The target is a tyrosine specific protein phosphatases domain-containing protein from Actinomycetota. Its binding site spans helices and loops, mixing aromatic side chains with charged ones.

Target sequence: MSAWFDAYGCDPVREGLVVGAVPRDADDVAVLRSLGVTRVVCLVADEEYGSGDRRAVEAAYDAAGIAEDRVPSEDFGRLPAATLEASSALVADALAAGGTVYLHCRAGWQRSVVTAAAVVGRTTGEAPAEALAVVRSARRDACPLPHQVEDLEAWWAGRSGPGRATDRPV

Starting minibinder, 69 residues: MEREYGEEVTEEEREELKEIVRAGKRKGMSANELIDAYFFASKAAYPESSPSAFSADLYEIMKLYKELP

The predicted pose of the binder on its target:
């Protein structure tokens, strides 16, 4: 495992959902495989990868039989509602199909934490503060930025109510 | 206890981070290389601290990297 992946780590947040840092080589991907990961939802933008790292990780996913979906976002940046909807839907659909999903950004503290909170909100109906608390209790290093929490709140509000297990009238 | 993060660095801390950013740029480091170097140095200095203890510093470094020449 790379020093990066060891230092930033990854944590199970819910059954079948693991959140963490960007895998950088085949040894990191082997850790994901050992956790039973079959799908990855990657929030990392192309410019965040070092020269050759993207190709190495893609080859390792292929060799391990891991499917990857990418929904790139800006490091330390905003998470537009469309981005949160797309990424959280991919994770939620894979979990509903019974898969083990690795959701990650660069460090696994910010973008992927907020996206995981969106996944929790979709499945339980918990509002952003409660959903974030669930994620932070499992990934103690979670430290989303205030503007990213605002983005989660905006995404939640824009869903027009039925973000809970119990539906609300439109 | 709530560990909400993205809390602001002090003006004094910001001035210290400016010098760190300037030094990193003089060495030809990318923003991400500098952030990683700062994190690993911080973790070595404070091995019991979670990464969340440094998140405000890292965000400030990213902002300063974009602002400074």
């Amino acid at each position: 495992m790379s020093a990066w992946f060891d230092a930033y780590g990854c944590d199970p947040v819910r059954e079948g959902l693991v959140v963490g840092a960007v895998p950088r080589d085949a040894d990191d991907v082997a850790v994901l495989r050992s956790l039973g990961v079959t799908r990855v939802v990657c929030l990392v933008a192309d410019e965040e990868y070092g020269s050759g790292d993207r190709r190495a990780v893609e080859a390792a996913y292929d060799a391990a039989g891991i499917a990857e979906d990418r929904v790139p976002s800006e490091d330390f940046g905003r998470l537009p509602a469309a981005t949160l909807e797309a990424s959280s839907a991919l994770v939620a659909d894979a979990l509903a199909a019974g898969g083990t999903v690795y959701l990650h950004c660069r460090a696994g503290w910010q973008r992927s934490v907020v996206t995981a909170a969106a996944v929790v909100g979709r499945t339980t109906g918990e509002a952003p503060a409660e959903a974030l608390a669930v994620v932070r209790s499992a990934r103690r290093d979670a430290c989303p930025l205030p503007h990213q929490v605002e983005d989660l709140e905006a995404w939640w509000a824009g869903r027009s109510g039925p973000g809970r297990a119990t539906d609300r009238p439109v | 206890m709530e560990r909400e993060y993205g809390e602001e660095v002090t003006e004094e801390e910001r001035e210290e981070l400016k010098e760190i950013v300037r030094a990193g740029k003089r060495k030809g480091m990318s923003a991400n290389e500098l952030i990683d170097a700062y994190f690993f140095a911080s973790k070595a200095a404070y091995p019991e601290s979670s990464p969340s203890a440094f998140s405000a510093d890292l965000y400030e470094i990213m902002k300063l990297y974009k602002e400074l020449p």

Nothing here is measured: every structure and every outcome is a computed prediction. Each variant makes substitutions in the current lead, the best binder so far, and is compared with it.

## Position 62

Q: What does M to G at position 62, in helix 3, do?

A: Predicted affinity falls. The methionine rests against target F76, whereas the glycine variant cannot be placed reliably. Removing the side chain probably costs hydrophobic contact, and glycine may also loosen the helix.

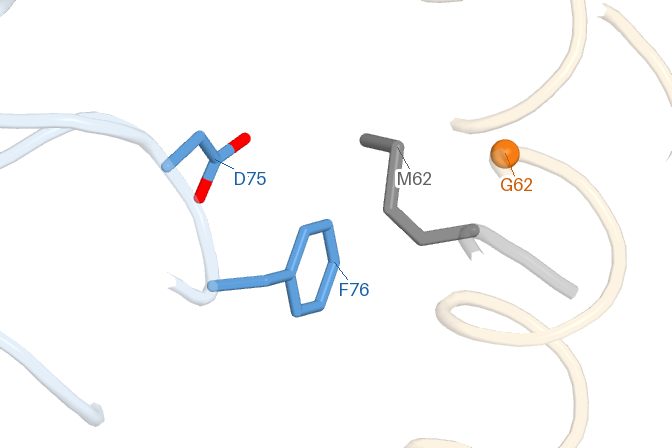
M to G at position 62, with the old side chain gray, the new one orange, and target D75 and F76 blue. These views use one predicted model apiece and draw its polar contacts as dashes; the text goes by what most predictions agree on, which may be fewer bonds.

## Position 59

Q: How does Y to V at position 59, one turn away, fare?

A: It lowers predicted affinity. The tyrosine touches target F76, L145 and H147, and with valine no dependable complex emerges. A short, branched side chain likely cannot span that patch.

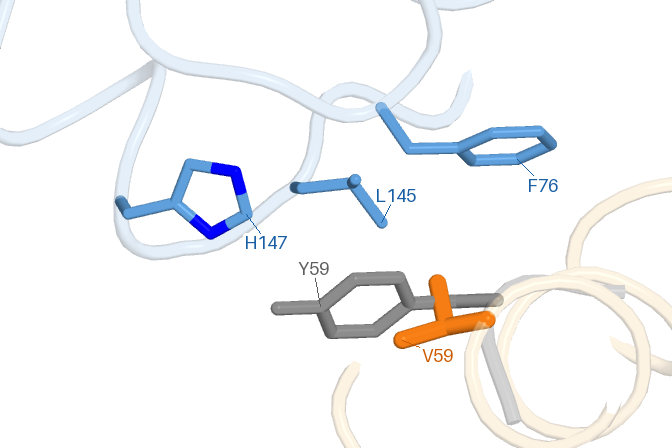
Y to V at position 59, beside target F76, L145 and H147.

## Position 51

Q: What about P to D at position 51, early in helix 3?

A: Predicted affinity drops. Proline sits against target W109 and D141; with aspartate, the binder's placement is uncertain. Trading a nonpolar ring for a negative charge near an acidic residue is a plausible cause.

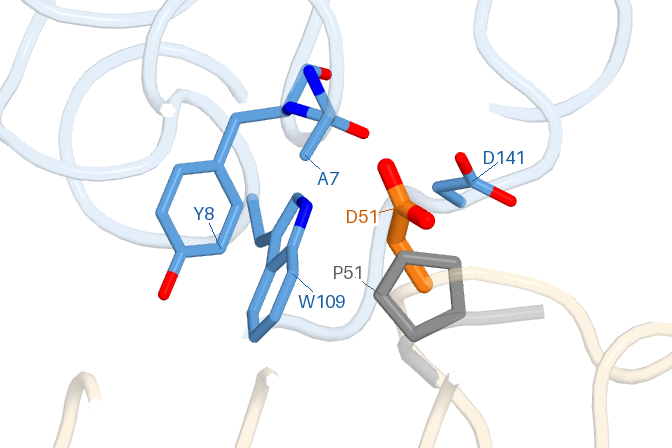
P to D at position 51, overlaid on the earlier pose, with target A7, Y8, W109 and D141.

## Position 32

Q: What follows from N to Y at position 32, in helix 2?

A: Predicted affinity rises, and this variant becomes the current lead. Asparagine touches only target R106, while tyrosine also reaches target E47, E48 and D75. Binder D36 gains a salt bridge to target R24 as well. The broad ring with its polar tip seems suited to this charged surface.

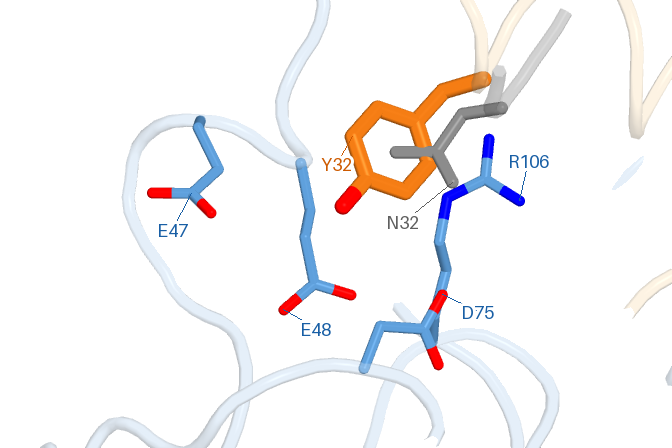
N to Y at position 32, among target E47, E48, D75 and R106.

## Position 59 again

Q: How does Y to M at position 59 compare?

A: Predicted affinity falls. Both side chains contact target F76 and L145, so the partners alone do not explain it. Taken with valine, the result suggests a preference for a flat aromatic ring.

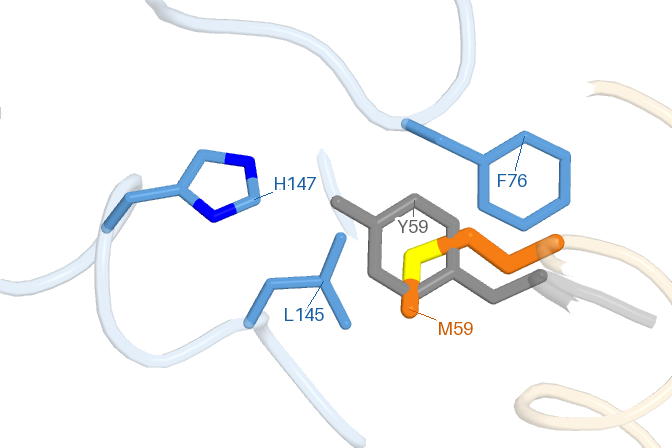
Y to M at position 59, near target F76, L145 and H147.

## Position 32 again

Q: What happens with Y to K at position 32?

A: Predicted affinity falls sharply. Tyrosine lies against target E47, E48, D75 and R106, but the lysine variant has no trustworthy pose. Although lysine might seem to match those acids, the ring's shape may matter more, and the arginine could repel it.

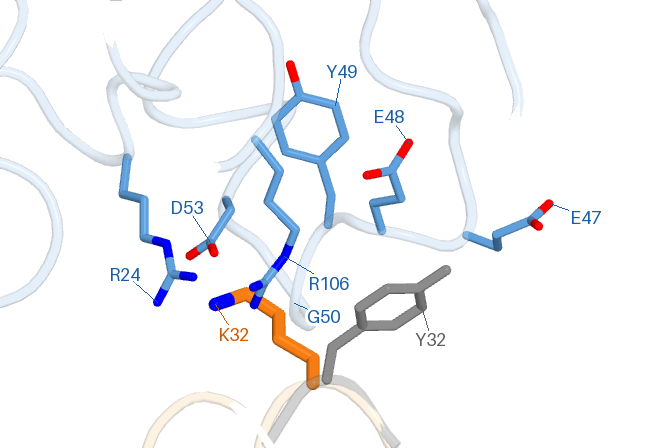
Y to K at position 32, overlaid on the earlier pose, with target residues including R24, E47, E48 and R106.

## Position 36

Q: What is the effect of D to V at position 36, in helix 2?

A: Predicted affinity declines. Aspartate touches target W4 and forms salt bridges with target R24 and R106. The variant docks differently, with valine against target P146, suggesting that those charge pairs help orient the binder.

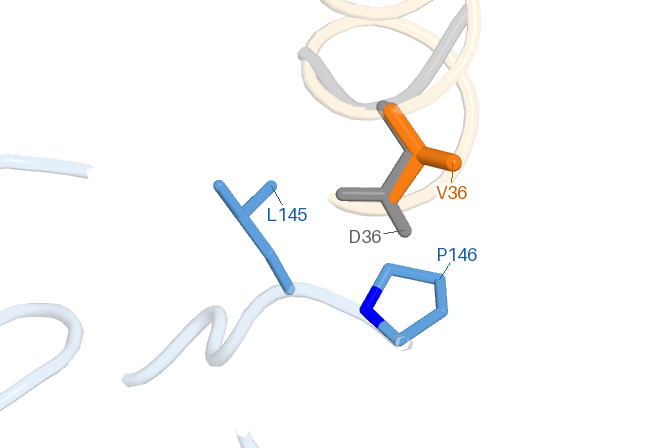
D to V at position 36, with the old binder overlaid on the new pose near target L145 and P146.

## Positions 50 and 58

Q: What if S to R at position 50, in a loop, accompanies L to Q at position 58, in helix 3?

A: Predicted affinity rises greatly, and both substitutions enter the current lead. Glutamine keeps leucine's contacts with target F76 and W109 and adds a hydrogen bond to target Y8. Arginine lies against target R140 despite their like charges. The old serine's hydrogen bond to target D141 goes, but binder S52 gains one to that residue. Glutamine's added bond is an appealing explanation, though neither substitution is tested alone.

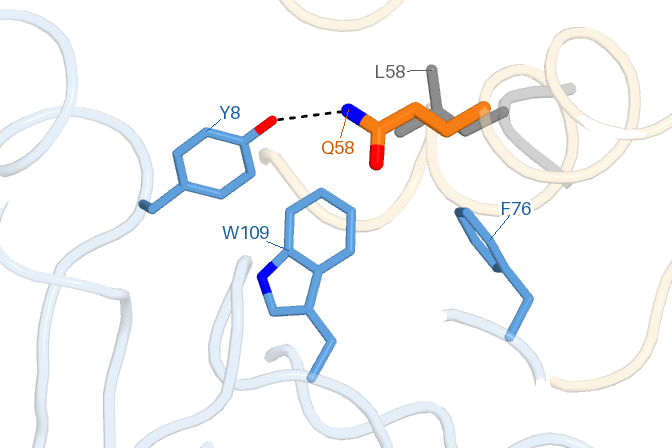
L to Q at position 58, with target Y8, F76 and W109.

## Position 67

Q: What does E to A at position 67, late in helix 3, do?

A: It raises predicted affinity and is carried forward. Neither residue makes lasting contact with the target, so the interface offers no direct explanation. Alanine's liking for helices or the removal of a negative charge might contribute.

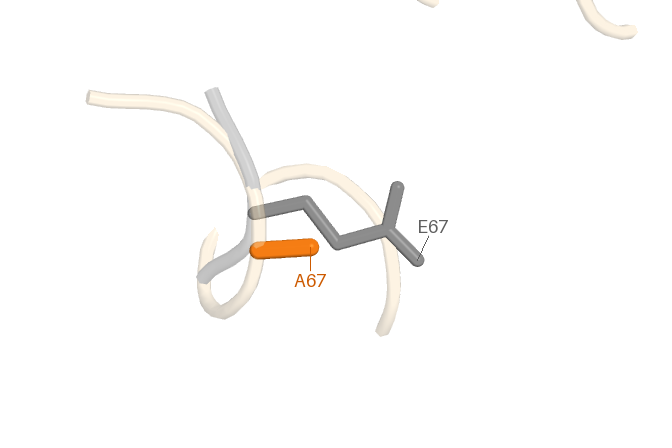
E to A at position 67, with no target residue near enough to draw.

## Position 39

Q: How does F to M at position 39, in helix 2, fare?

A: Predicted affinity drops steeply. Phenylalanine contacts target A7, Y8 and W109; methionine keeps the first two but exchanges W109 for W4. Binder Y32 gains a backbone hydrogen bond to target R106, while binder D36 loses its hydrogen bond to target W4 and binder S52 its backbone bond to target D141. The rigid ring probably fits between the target's aromatics better than a flexible chain.

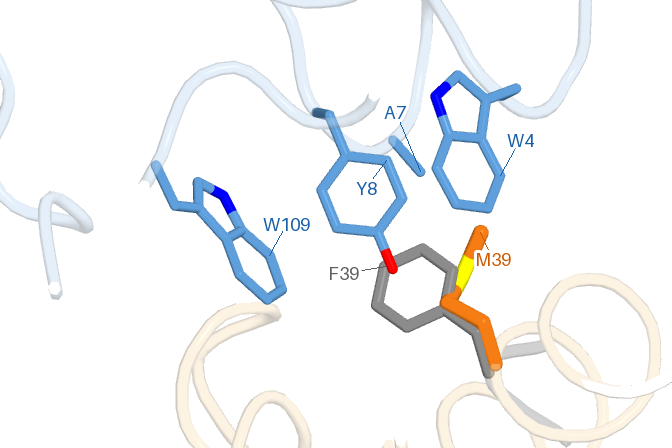
F to M at position 39, amid target W4, A7, Y8 and W109.

## Positions 5 and 40

Q: What comes of Y to D at position 5, in a loop, together with F to Y at position 40, in helix 2?

A: A large fall in predicted affinity. Binder Y5 touches target R136, C143 and P144 and hydrogen bonds to that proline's backbone; aspartate instead puts a like charge near target D141. Binder F40 covers target A3, W4 and A7, while tyrosine keeps only A3. Neighboring contacts shift too, with binder F39 leaving target W109 for W4. Either substitution, or both, could be responsible.

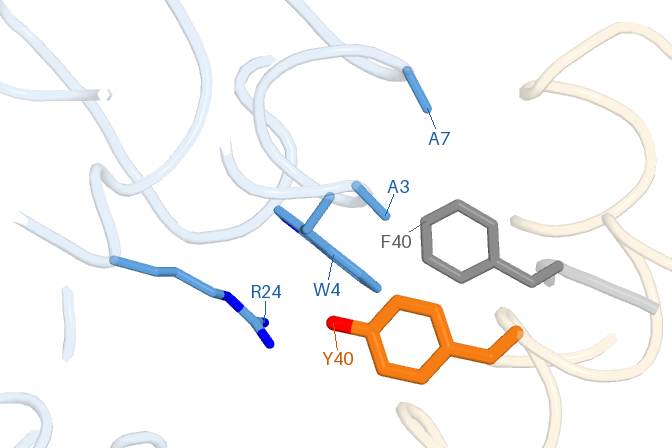
F to Y at position 40, near target A3, W4, A7 and R24.

## Positions 36 and 50

Q: And D to E at position 36 combined with R to A at position 50?

A: Predicted affinity falls a long way, and no reliable pose is found. In the current lead, D36 bonds with target W4, R24 and R106, and binder R50 hydrogen bonds to the backbone of target R140. Glutamate keeps the charge but may be too long, while alanine lacks arginine's reach. Their effects cannot be separated.

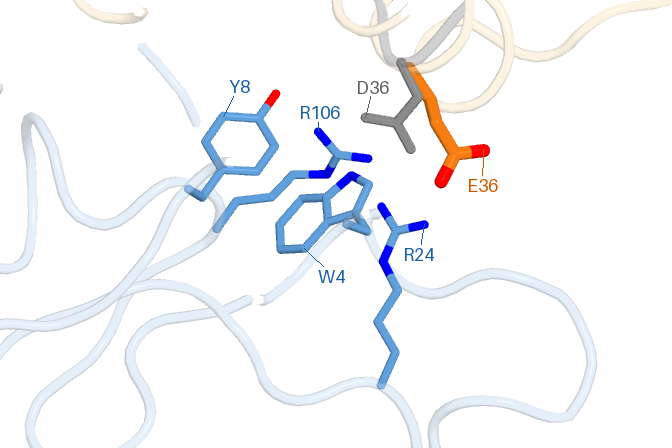
D to E at position 36, overlaid on the earlier pose, with target W4, Y8, R24 and R106.

## Position 50

Q: What happens with R to P at position 50?

A: Predicted affinity goes down. Proline removes the like charge beside target R140, but also the hydrogen bond to that residue's backbone, and only grazes target D141. The bond may outweigh the repulsion, or proline may constrain the loop awkwardly.

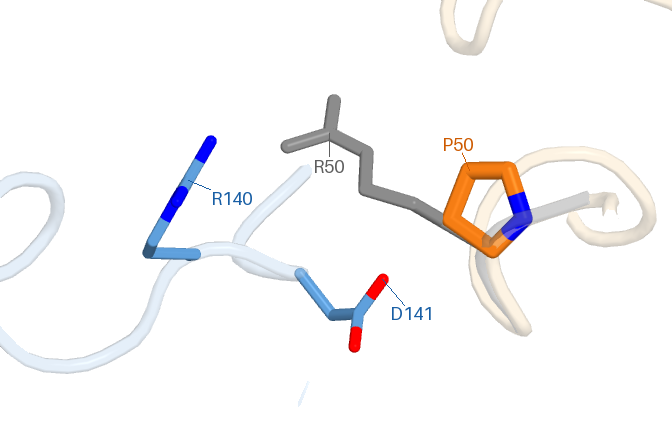
R to P at position 50, beside target R140 and D141.

## Position 36 again

Q: How does D to K at position 36 turn out?

A: Predicted affinity plunges. The binder adopts another pose, where lysine meets target F76 in place of aspartate's partners, target W4, R24 and R106. Two arginines would likely repel a positive charge, which could make lysine more disruptive than neutral valine.

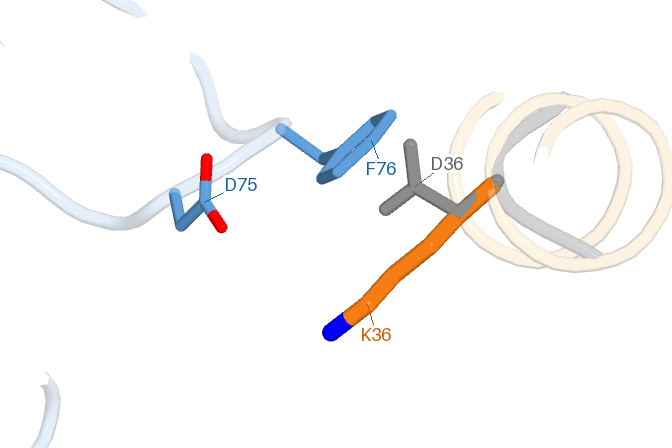
D to K at position 36, with the old binder overlaid on the new pose near target D75 and F76.

## Position 40

Q: What does F to V at position 40 do?

A: It lowers predicted affinity greatly. Phenylalanine covers target A3, W4 and A7, whereas valine, apparently too short, holds no consistent contact. Binder I35, F39 and P51 pick up new contacts, but binder D36 loses its hydrogen bond to target W4, and binder F39 and K43 leave target W109 and A7, respectively.

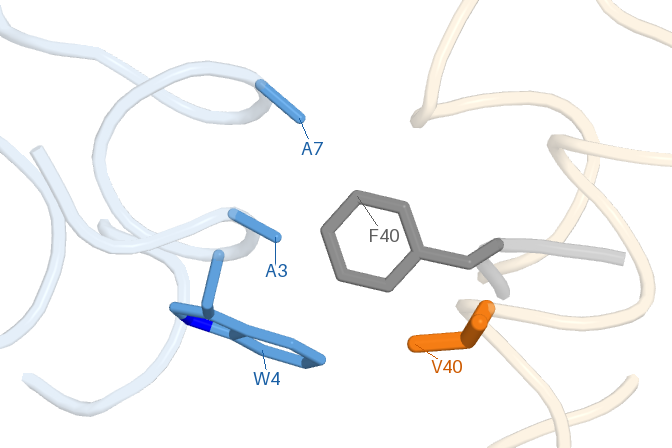
F to V at position 40, facing target A3, W4 and A7.

## Position 55

Q: What about S to I at position 55, in helix 3?

A: Predicted affinity falls heavily. Isoleucine retains serine's contact with target W109 and adds target C143, yet binder D36 loses its hydrogen bond to target W4. Extra bulk here may nudge the binder out of its fit, so an added contact need not help.

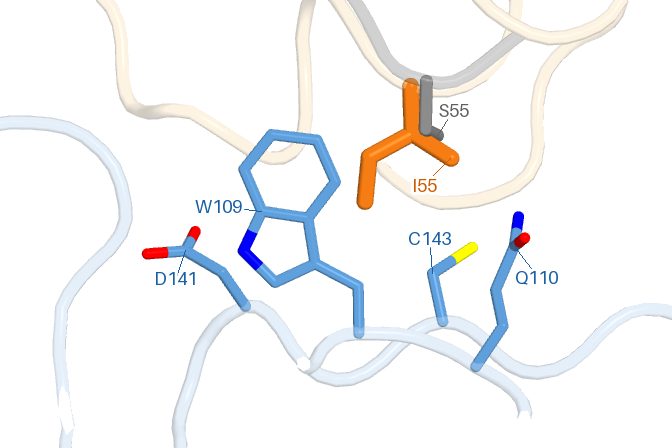
S to I at position 55, with target W109, Q110, D141 and C143.

## Position 40 again

Q: How does F to H at position 40 compare?

A: The fall in predicted affinity is large. Of phenylalanine's partners, target A3, W4 and A7, histidine merely brushes A3. Among other shifts, binder I35 leaves target F76 and binder F39 leaves target W109. Together with valine, this smaller, more polar ring suggests that both size and hydrophobicity matter.

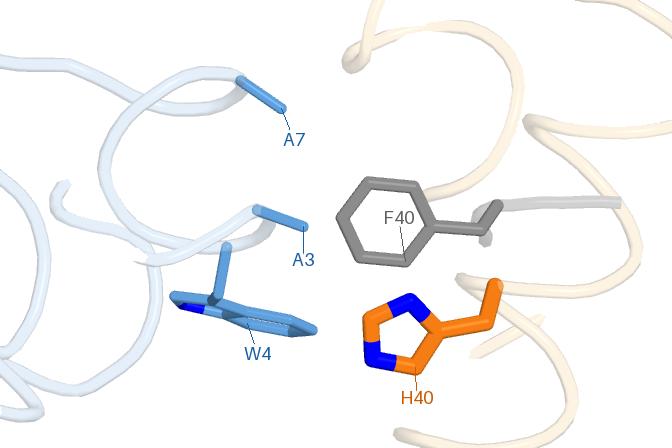
F to H at position 40, facing target A3, W4 and A7.

## Position 51 again

Q: What follows from P to H at position 51?

A: Predicted affinity drops sharply. Histidine keeps proline's contact with target W109 and hydrogen bonds to the backbone of target A7, but leaves target D141. Binder D36 also loses its hydrogen bond to target W4. As with aspartate, the cost may lie in losing proline's compact, rigid shape.

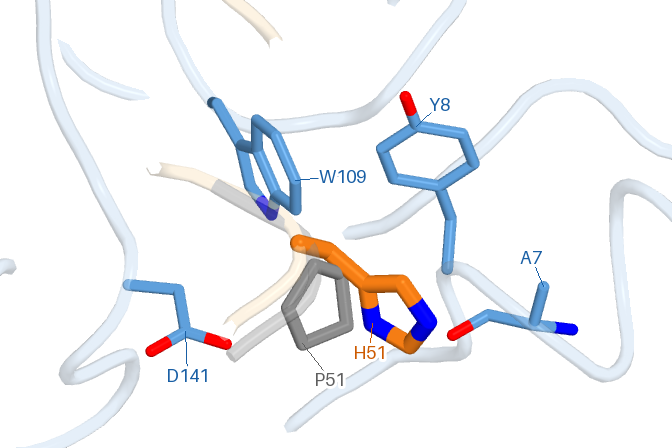
P to H at position 51, near target A7, Y8, W109 and D141.

## What the predictions favor

The best design carries N to Y at position 32, S to R at position 50, L to Q at position 58 and E to A at position 67. Its predicted affinity is far above the starting binder's, and its interface is modelled with confidence.

Final sequence: MEREYGEEVTEEEREELKEIVRAGKRKGMSAYELIDAYFFASKAAYPESRPSAFSADQYEIMKLYKALP

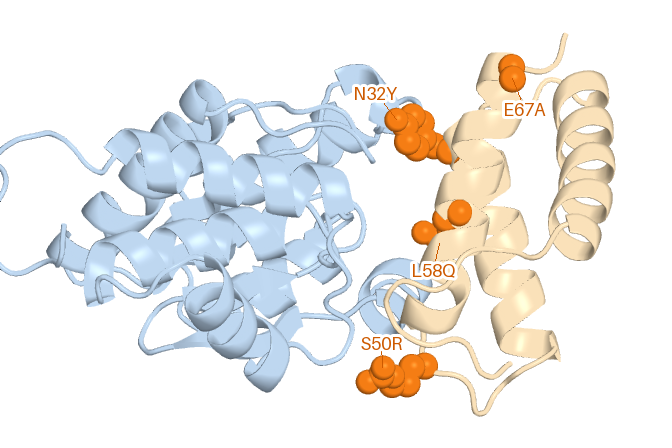
The whole final complex, with the target pale blue, the binder pale orange and side chains that differ from the start as orange spheres.

On binder helix 2, the predictions favor tyrosine at 32 against a charged patch, aspartate at 36 paired with target R24 and R106, and phenylalanines at 39 and 40 against the target's N-terminal helix, with the first also reaching target W109. On helix 3, they favor compact residues beside that tryptophan, proline at 51 and serine at 55, and larger ones over target F76, tyrosine at 59 and methionine at 62. Arginine at 50 and glutamine at 58 are favored as a pair, each supplying a hydrogen bond, and alanine at 67 helps without steady contact.

The predictions argue against replacing the interface's aromatic residues, putting lysine at 32 or 36, removing the acid at 36, or adding bulk at 51 and 55.